# Fitting a nanobody to a PqqD family protein

The surface covered by this nanobody consisted of neighboring helices and a short glycine-alanine-tyrosine loop on a PqqD family protein from Bradyrhizobium sp. The helices offered a mixture of hydrophobic and polar side chains, while the loop offered an aromatic ring and backbone groups available for hydrogen bonding.

Target sequence: MPRSDQTPIQRRGFQLEKLDGETLLYRHSVKKLIYLNQSADAVWGLCDGQRTVQEIIEILVGAYPEAADIVAADVHEALDNLVREGALRMTDHPGQTQSGQNGSSAKA

Starting nanobody sequence: QVQLQESGGGLVQAGGSLRLSCAASGNISSIINSGWYRQAPGKEREFVAGIWGGKTSYADSVKGRFTISRDNAKNTVYLQMNSLKPEDTAVYYCAAYSLSSTAWYWGQGTQVTVSS

Structure prediction before any mutation:
Amino acid sequence: MPRSDQTPIQRRGFQLEKLDGETLLYRHSVKKLIYLNQSADAVWGLCDGQRTVQEIIEILVGAYPEAADIVAADVHEALDNLVREGALRMTDHPGQTQSGQNGSSAKA
Amino acid sequence: QVQLQESGGGLVQAGGSLRLSCAASGNISSIINSGWYRQAPGKEREFVAGIWGGKTSYADSVKGRFTISRDNAKNTVYLQMNSLKPEDTAVYYCAAYSLSSTAWYWGQGTQVTVSS
């Protein structure tokens, strides 16, 4: 379960496609499709590794503080599903941009 | 770019009804979170109603009298305002989040005036 202080990052190999009014993620290497509802589409677009879950919620709440609980629930549900489907990874280093592991152990 | 255009404001007697529209233009096929704020003279801007992922929410002051809805085919959000009261007098602003721009946009506002 993604925590609000973690930072979601899109995994490599997924493309966002819009087809027949539907939004989906497609991974060429394994021919995988993940259907996105509108909330998940919005969340995916913000999972660039530069913001925490809490920051994503704040952006999407934006003008609607009265909707904060609904937005937070939908964000957490979308992140849960995308992590489970293998489309996102979570990091504990806020503000860190990572497209994969860089091997900070000094020796690859 | 996204542009929002409010319409449907005007002068109405207390107890009357108005329907506000917020039409989104530009590259906008992906507006999903939207709603209405209002600002009365001398007061801070306040939330009125919103839609997120098909779910609606309302300020307590308008619940039961106002209904927000969306026409996805027209990329338009509506606010049906019934049983209007003089305290509903305000400039009403539309706001919407664009998936393609990953940003919030605001309209310029439409005046609603409810006379007693």

Nothing was measured experimentally; all structures and binding effects were computational predictions. Each trial altered the parent sequence, meaning the best design up to that point. Numbering runs sequentially along each chain rather than by an antibody scheme, and residues belong to the binder unless assigned to the target.

## Trial 1: Asn33Phe

Asn33Phe, in the first binding loop (CDR1), was predicted to be harmful. Asn33 had hydrogen-bonded to the backbone of target Leu60 and rested against target Tyr64. A phenyl ring cannot make that bond, which may explain the loss, although the variant could not be placed reliably on the target.

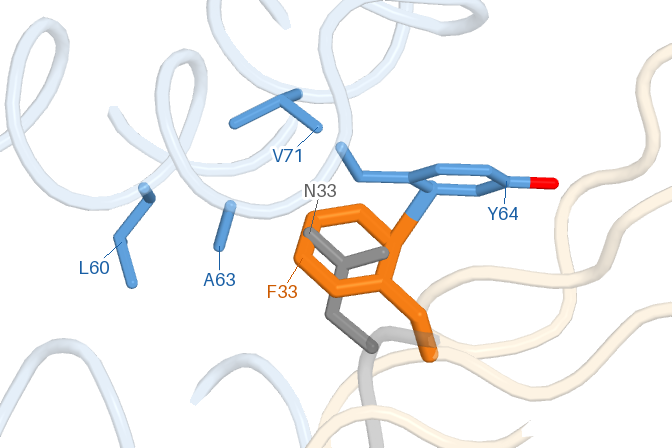
Asn33Phe, with the old side chain in gray, the new one in orange, and target Leu60, Ala63, Tyr64 and Val71 in blue. Here and below, any dashes link polar atoms that lie close in one sampled model; the text follows the consensus of the predictions, so the two can differ.

## Trial 2: Gly53Thr

Gly53Thr, in CDR2, was expected to enhance affinity and entered the parent sequence. Glycine had only grazed target Ser39, whereas threonine lay against target Gln38 and Ser39 and hydrogen-bonded to target Asp74. Its small, hydroxyl-bearing side chain probably suited this polar patch by filling space and supplying a donor.

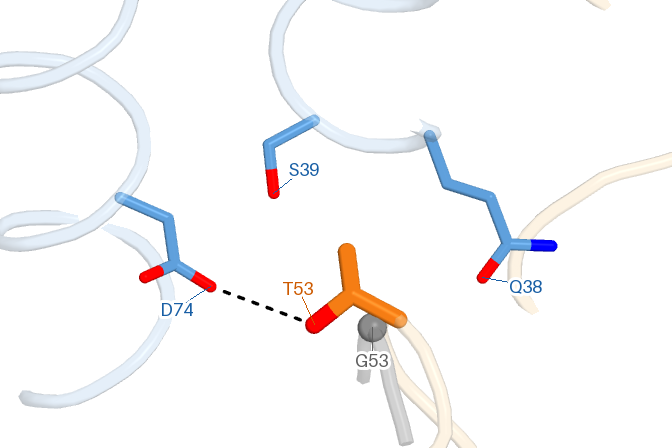
Gly53Thr beside target Gln38, Ser39 and Asp74.

## Trial 3: Ile51Met/Trp52Asn/Trp104Phe

With Ile51Met/Trp52Asn/Trp104Phe, computed binding went down sharply. In CDR2, Ile51 had made no lasting contact, but Trp52 had covered target Ser39, Leu60, Ile70 and Val71 and hydrogen-bonded to target Asp74. Trp104, in CDR3, had lain along the target loop and bonded to the backbone of target Ile59. No dependable complex emerged. Losing the indole rings was a plausible cause, but the changes were not separated.

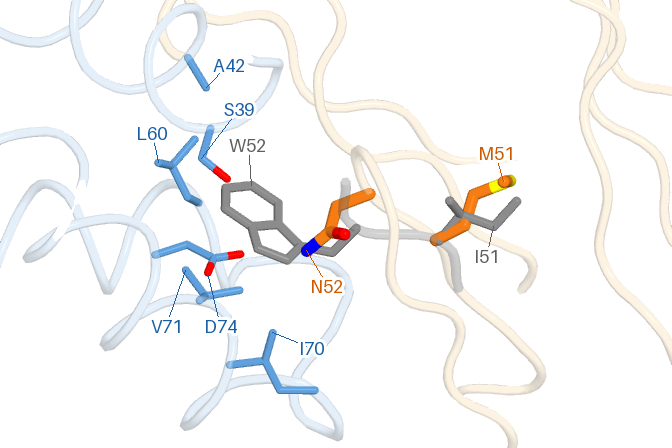
Trp52Asn and Ile51Met overlaid on the parent's pose, near target Leu60, Ile70, Val71 and Asp74.

## Trial 4: Asn33Trp

Asn33Trp was computed to be strongly unfavorable. In this parent, Asn33 had rested against target Tyr64; with tryptophan, the binding geometry became uncertain. Together with the phenylalanine result, this suggested too little room for an aromatic ring.

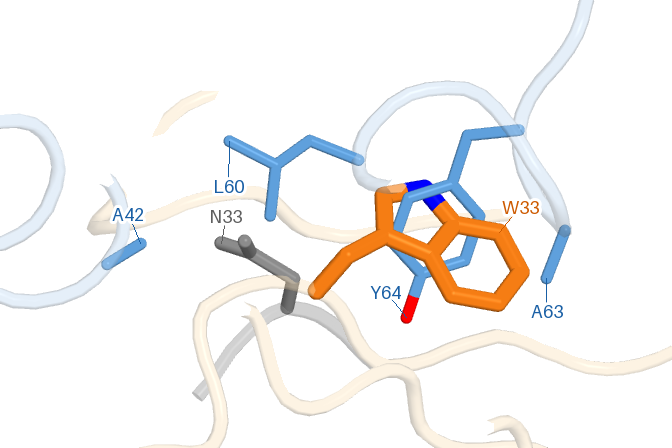
Asn33Trp overlaid on the parent's pose, with target Ala42, Leu60, Ala63 and Tyr64.

## Trial 5: Gly35Glu

The CDR1 change Gly35Glu was expected to reduce affinity. The backbone of Gly35 had hydrogen-bonded to target Tyr64. Glutamate may have obstructed that close approach or buried a charge, but its contacts could not be established.

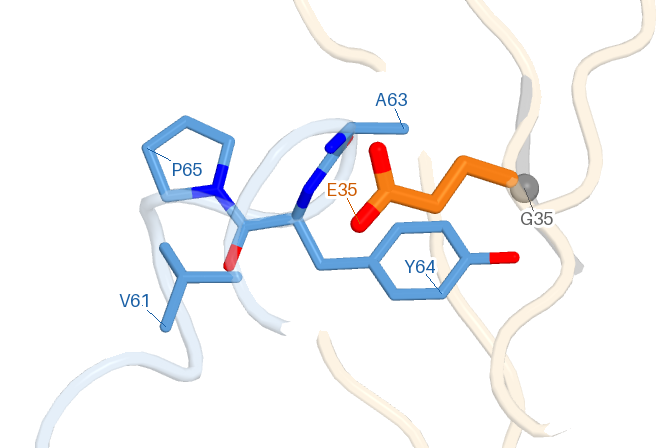
Gly35Glu superimposed on the parent's pose, near target Val61, Ala63, Tyr64 and Pro65.

## Trial 6: Thr53Ile/Tyr97Phe/Leu99Phe

Thr53Ile/Tyr97Phe/Leu99Phe was predicted to be very harmful. Isoleucine lacked the hydroxyl with which Thr53 could bond to target Asp74. In CDR3, Tyr97 had contacted target Ile59 and Leu60, and Leu99 had met target Asp41 and Ala42. Without a trustworthy model of the new complex, no single change could be blamed.

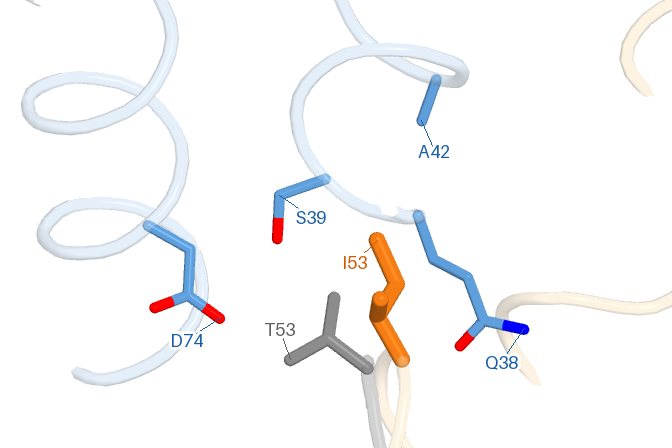
Thr53Ile with target Gln38, Ser39, Ala42 and Asp74.

## Trial 7: Ser30Pro/Gly50Leu/Tyr97Pro

After Ser30Pro/Gly50Leu/Tyr97Pro, computed binding went down steeply. Ser30 in CDR1 had lacked a stable partner, Gly50 in CDR2 had brushed target Tyr64, and Tyr97 had leaned on target Ile59 and Leu60. The variant's placement was unresolved. The prolines might have distorted the backbone, or leucine might have crowded the target tyrosine.

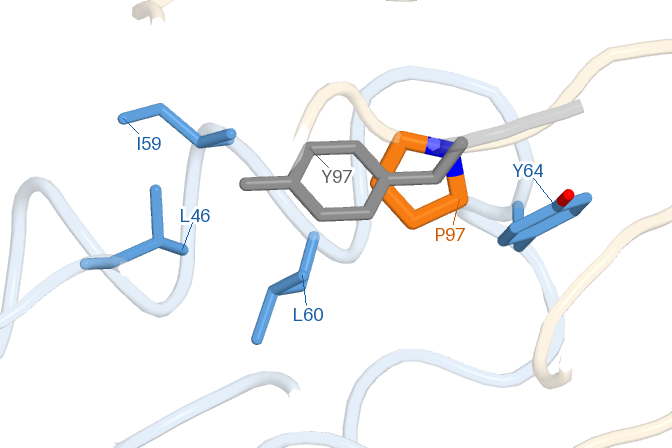
Tyr97Pro near target Leu46, Ile59, Leu60 and Tyr64.

## Trial 8: Ser34Met/Thr53Asn/Thr102Asp

Ser34Met/Thr53Asn/Thr102Asp was expected to reduce affinity greatly. Ser34 in CDR1 had bonded through its backbone to target Tyr64, Thr53 had occupied the polar patch, and Thr102 in CDR3 had touched target Leu46. A charge beside leucine could be costly, but the new interface was too uncertain to reveal the cause.

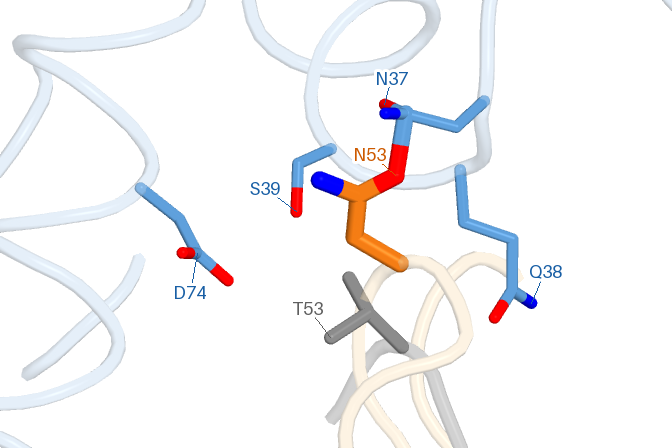
Thr53Asn beside target Asn37, Gln38, Ser39 and Asp74.

## Trial 9: Ser30Asp/Gly50Asn/Tyr97Thr

With Ser30Asp/Gly50Asn/Tyr97Thr, computed binding went up sharply, and all three changes joined the parent sequence. Asp30, like serine, made no persistent contact. Asn50 settled against target Tyr64, which glycine had only brushed. Thr97 gave up tyrosine's packing against target Ile59 and Leu60, merely skimming the target from Ile59 to Gly62.

Other contacts changed too. Asn33 gained a hydrogen bond to the backbone of target Val61, the backbone of framework Trp36 bonded to target Tyr64, and Ala95 in CDR3 packed against that same tyrosine. Meanwhile, Thr53 lost its packing with target Ser39, Lys55 its packing with target Ile70, and Trp104 its bond to target Ile59. A smaller residue at 97 and added support at 50 may have let the target loop seat more closely, though neither effect was isolated.

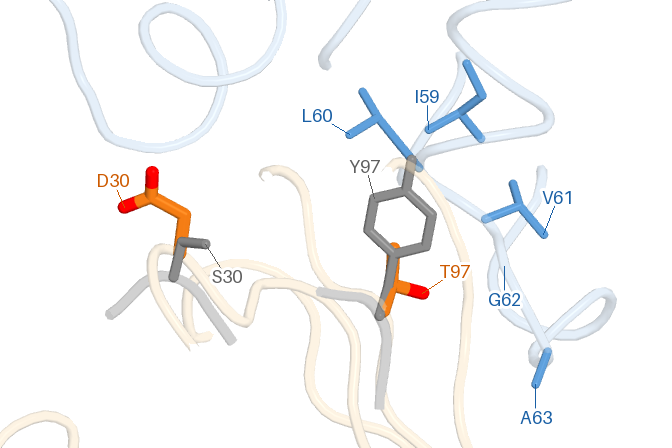
Tyr97Thr and Ser30Asp, with the old binder overlaid on the new pose and target Ile59 through Ala63 drawn.

## Trial 10: Ser34Asp

Ser34Asp was computed to be highly unfavorable. Serine had only lightly touched target Tyr64 in this parent, and the variant had no well-defined placement, so the contacts did not explain the size of the loss.

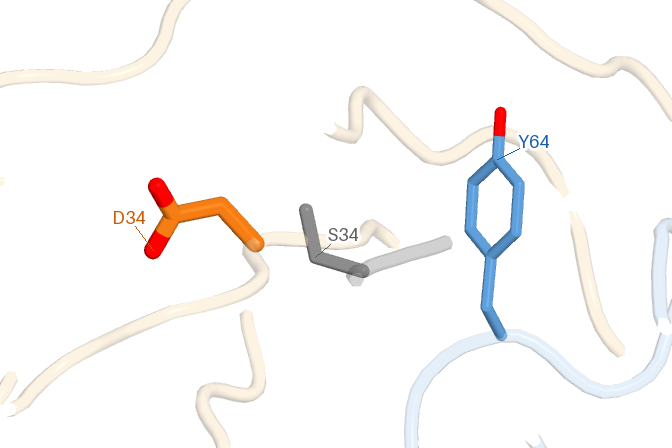
Ser34Asp next to target Tyr64.

## Trial 11: Asn33Ser/Thr53Pro/Ala95Pro

Asn33Ser/Thr53Pro/Ala95Pro was predicted to be severely harmful. Asn33 had bonded to the backbone of target Leu60 and Val61, Thr53 had contacted target Gln38, and Ala95 had held target Tyr64 through packing and a backbone hydrogen bond. Serine's shorter reach or proline's backbone constraints could have disrupted this network, but no reliable structure showed how.

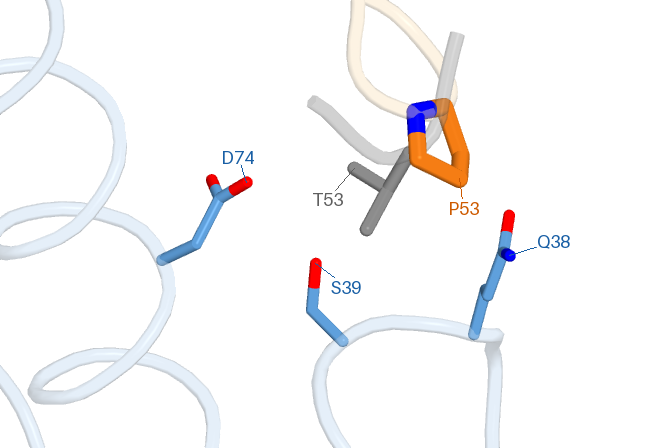
Thr53Pro laid over the parent's pose, with target Gln38, Ser39 and Asp74.

## Trial 12: Leu99Asn

Leu99Asn was expected to reduce affinity substantially. Leucine had packed against target Ala42, whereas asparagine scarcely reached target Ala42 and Leu46. The binder shifted, losing the Trp36 bond and Ala95 packing to target Tyr64, along with the packing of framework Trp106 against target Ala63. The hydrophobic contact at 99 therefore appeared to steady the wider interface.

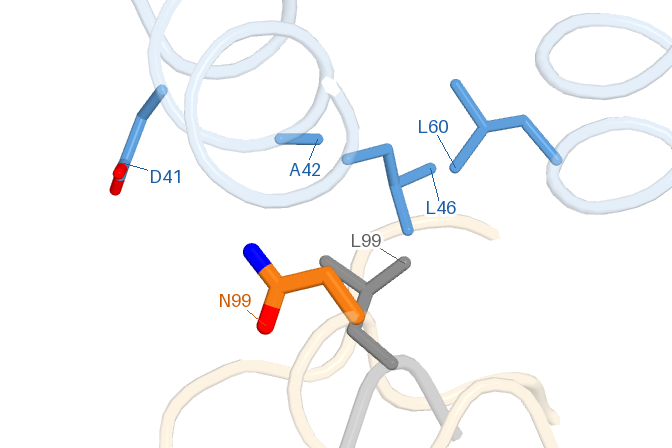
Leu99Asn among target Asp41, Ala42, Leu46 and Leu60.

## Trial 13: Ser34Ile/Asn50Gly/Thr53Ser

For Ser34Ile/Asn50Gly/Thr53Ser, computed binding went far down. The changes enlarged a residue that had grazed target Tyr64, removed the Asn50 side chain from that tyrosine, and trimmed the threonine adjoining target Gln38. Any of them could have contributed, and the resulting arrangement remained unclear.

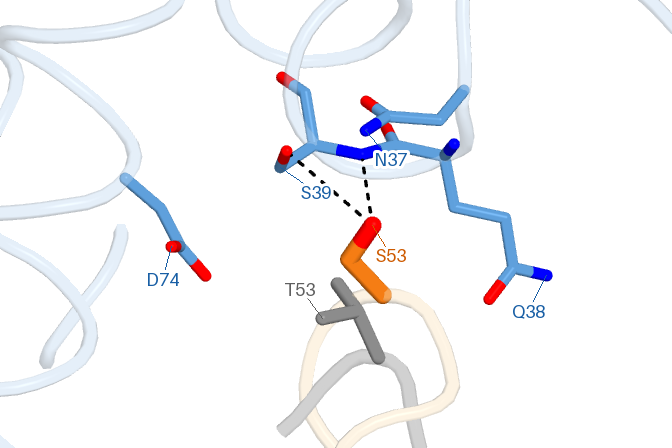
Thr53Ser with target Asn37, Gln38, Ser39 and Asp74.

## Trial 14: Ser57Ala

Ser57Ala, in CDR2, was predicted to be harmless but no real improvement, so the parent sequence was kept. Serine's glancing contacts with target Glu66, Ala67 and Ile70 faded, while Thr53 regained packing with target Ser39 and Lys55 with target Ile70. The serine hydroxyl seemed dispensable.

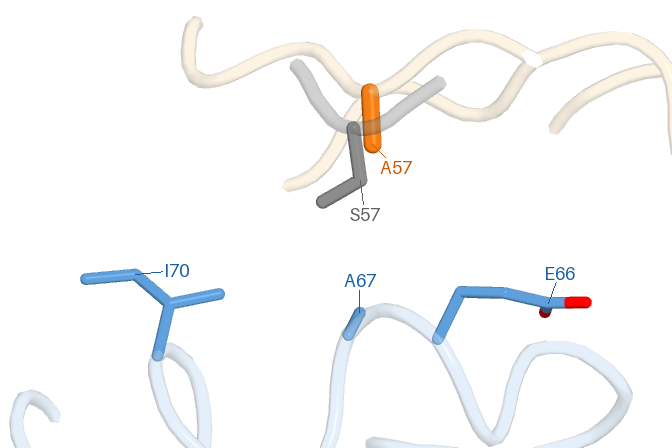
Ser57Ala near target Glu66, Ala67 and Ile70.

## Trial 15: Gly35Tyr/Thr97Ser/Thr102Met

Gly35Tyr/Thr97Ser/Thr102Met was computed to be very unfavorable. Gly35 had bonded to target Tyr64, Thr97 had skimmed the target surface, and Thr102 had rested on target Ile59. No convincing complex was obtained. Crowding at 35 would agree with the glutamate result, although the other changes may also have mattered.

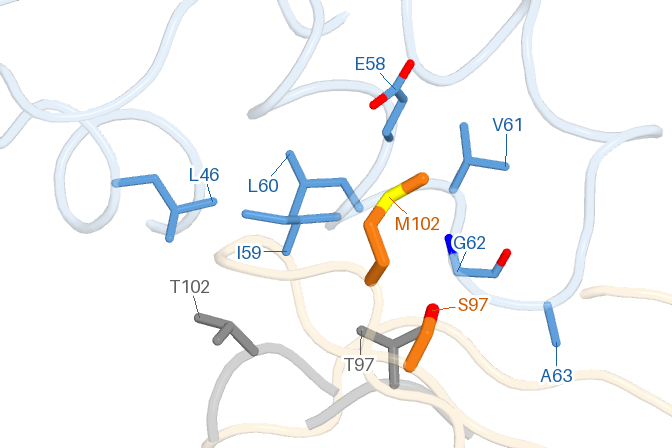
Thr102Met and Thr97Ser overlaid on the parent's pose, with target Leu46 and Glu58 through Ala63.

## Trial 16: Gly35Asp/Thr53Pro/Thr102Gly

Gly35Asp/Thr53Pro/Thr102Gly sent computed binding down steeply. It introduced a charge near target Tyr64 and replaced the threonines that had met target Gln38 and Ile59. The new contacts were indeterminate, leaving a side chain at 35 as one of several possible causes.

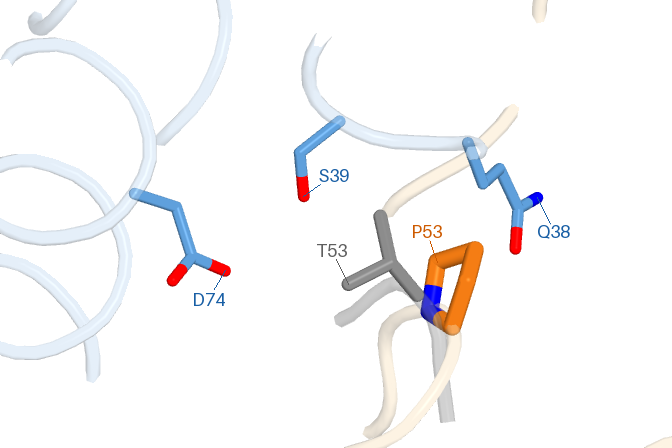
Thr53Pro superimposed on the parent's pose, beside target Gln38, Ser39 and Asp74.

## Trial 17: Thr53Asn/Ser57Thr/Leu99Phe

Thr53Asn/Ser57Thr/Leu99Phe was expected to reduce affinity. Asn53 exchanged packing against target Gln38 for hydrogen bonds to target Ser39 and Asp74. Thr57 met target Glu66 more fully than serine had, and Phe99 reached target Leu46 as well as Ala42. However, Trp36 lost its bond to target Tyr64 and Trp106 its packing with target Ala63. These losses at the target loop may have outweighed the local gains.

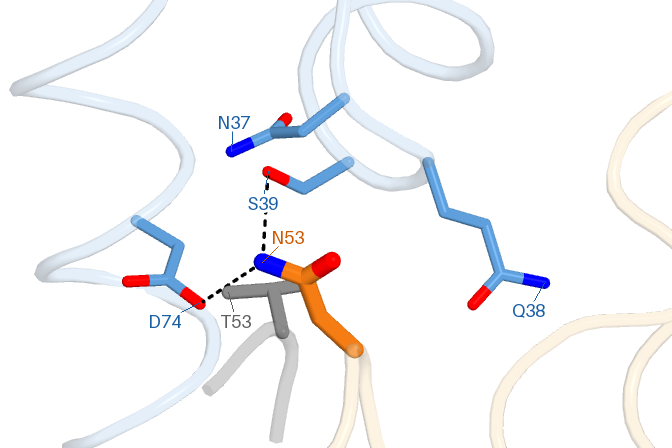
Thr53Asn among target Asn37, Gln38, Ser39 and Asp74.

## Trial 18: Trp52Met

Trp52Met was predicted to be strongly harmful. Tryptophan had spanned target Leu60, Ile70 and Val71 while hydrogen-bonding to target Asp74. The variant could not be positioned with confidence. Methionine, though hydrophobic, lacks both the broad ring and its NH donor, which probably explained the loss.

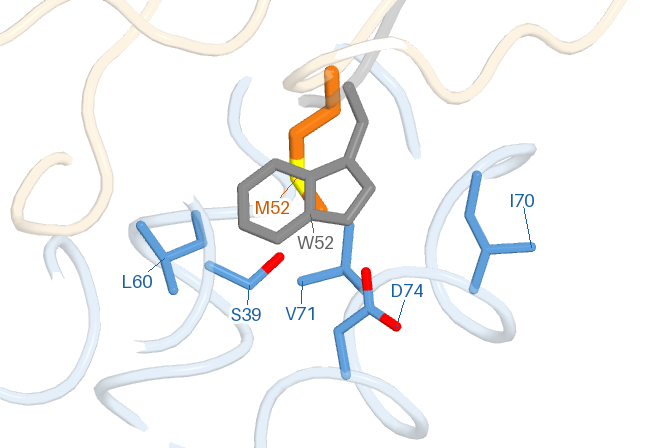
Trp52Met overlaid on the parent's pose, with target Ser39, Leu60, Ile70, Val71 and Asp74.

## The final design

The best design came from trial 9. It carried Ser30Asp/Gly50Asn/Gly53Thr/Tyr97Thr, had a confidently modelled interface, and was predicted to bind far better than the starting nanobody.

Final sequence: QVQLQESGGGLVQAGGSLRLSCAASGNISDIINSGWYRQAPGKEREFVANIWTGKTSYADSVKGRFTISRDNAKNTVYLQMNSLKPEDTAVYYCAATSLSSTAWYWGQGTQVTVSS

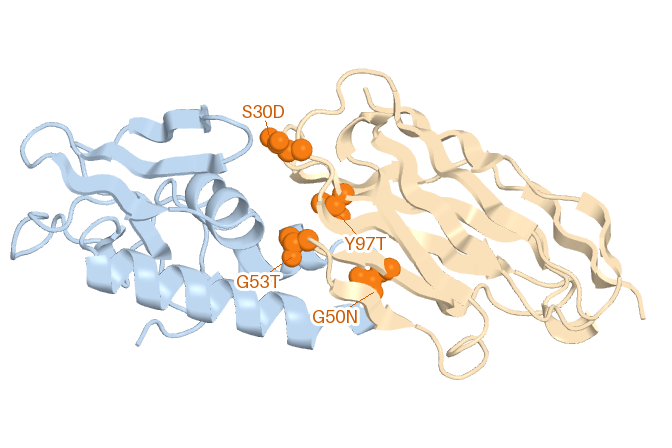
The final complex, with the target in pale blue, the binder in pale orange, and side chains differing from the start as orange spheres.

## What this target wants from a binder

The predictions favored a close fit around target Tyr64. Gly35, Trp36 and Ala95 supplied backbone hydrogen bonds, while Asn50 and framework Tyr37 and Phe47 packed around it. Nearby, the compact amide of Asn33 bonded to the target backbone, and Trp104 and Trp106 covered target Ala63. Asp30, Asn50 and the smaller Thr97 were favored as a set.

On the helices, the predictions favored tryptophan at 52 for the hydrophobic patch and target Asp74, with Lys55 forming a salt bridge to that aspartate. They also favored a small polar threonine at 53 beside target Gln38 and a hydrophobic leucine at 99 against target Ala42. Position 57 tolerated alanine.

Single changes argued against aromatic rings at 33, acidic side chains at 34 or 35, methionine at 52 and asparagine at 99. Prolines and other replacements of Gly35 were disfavored too, but were tested only in combinations. Overall, the predictions favored preserving the fit around the target loop over adding contacts elsewhere at its expense.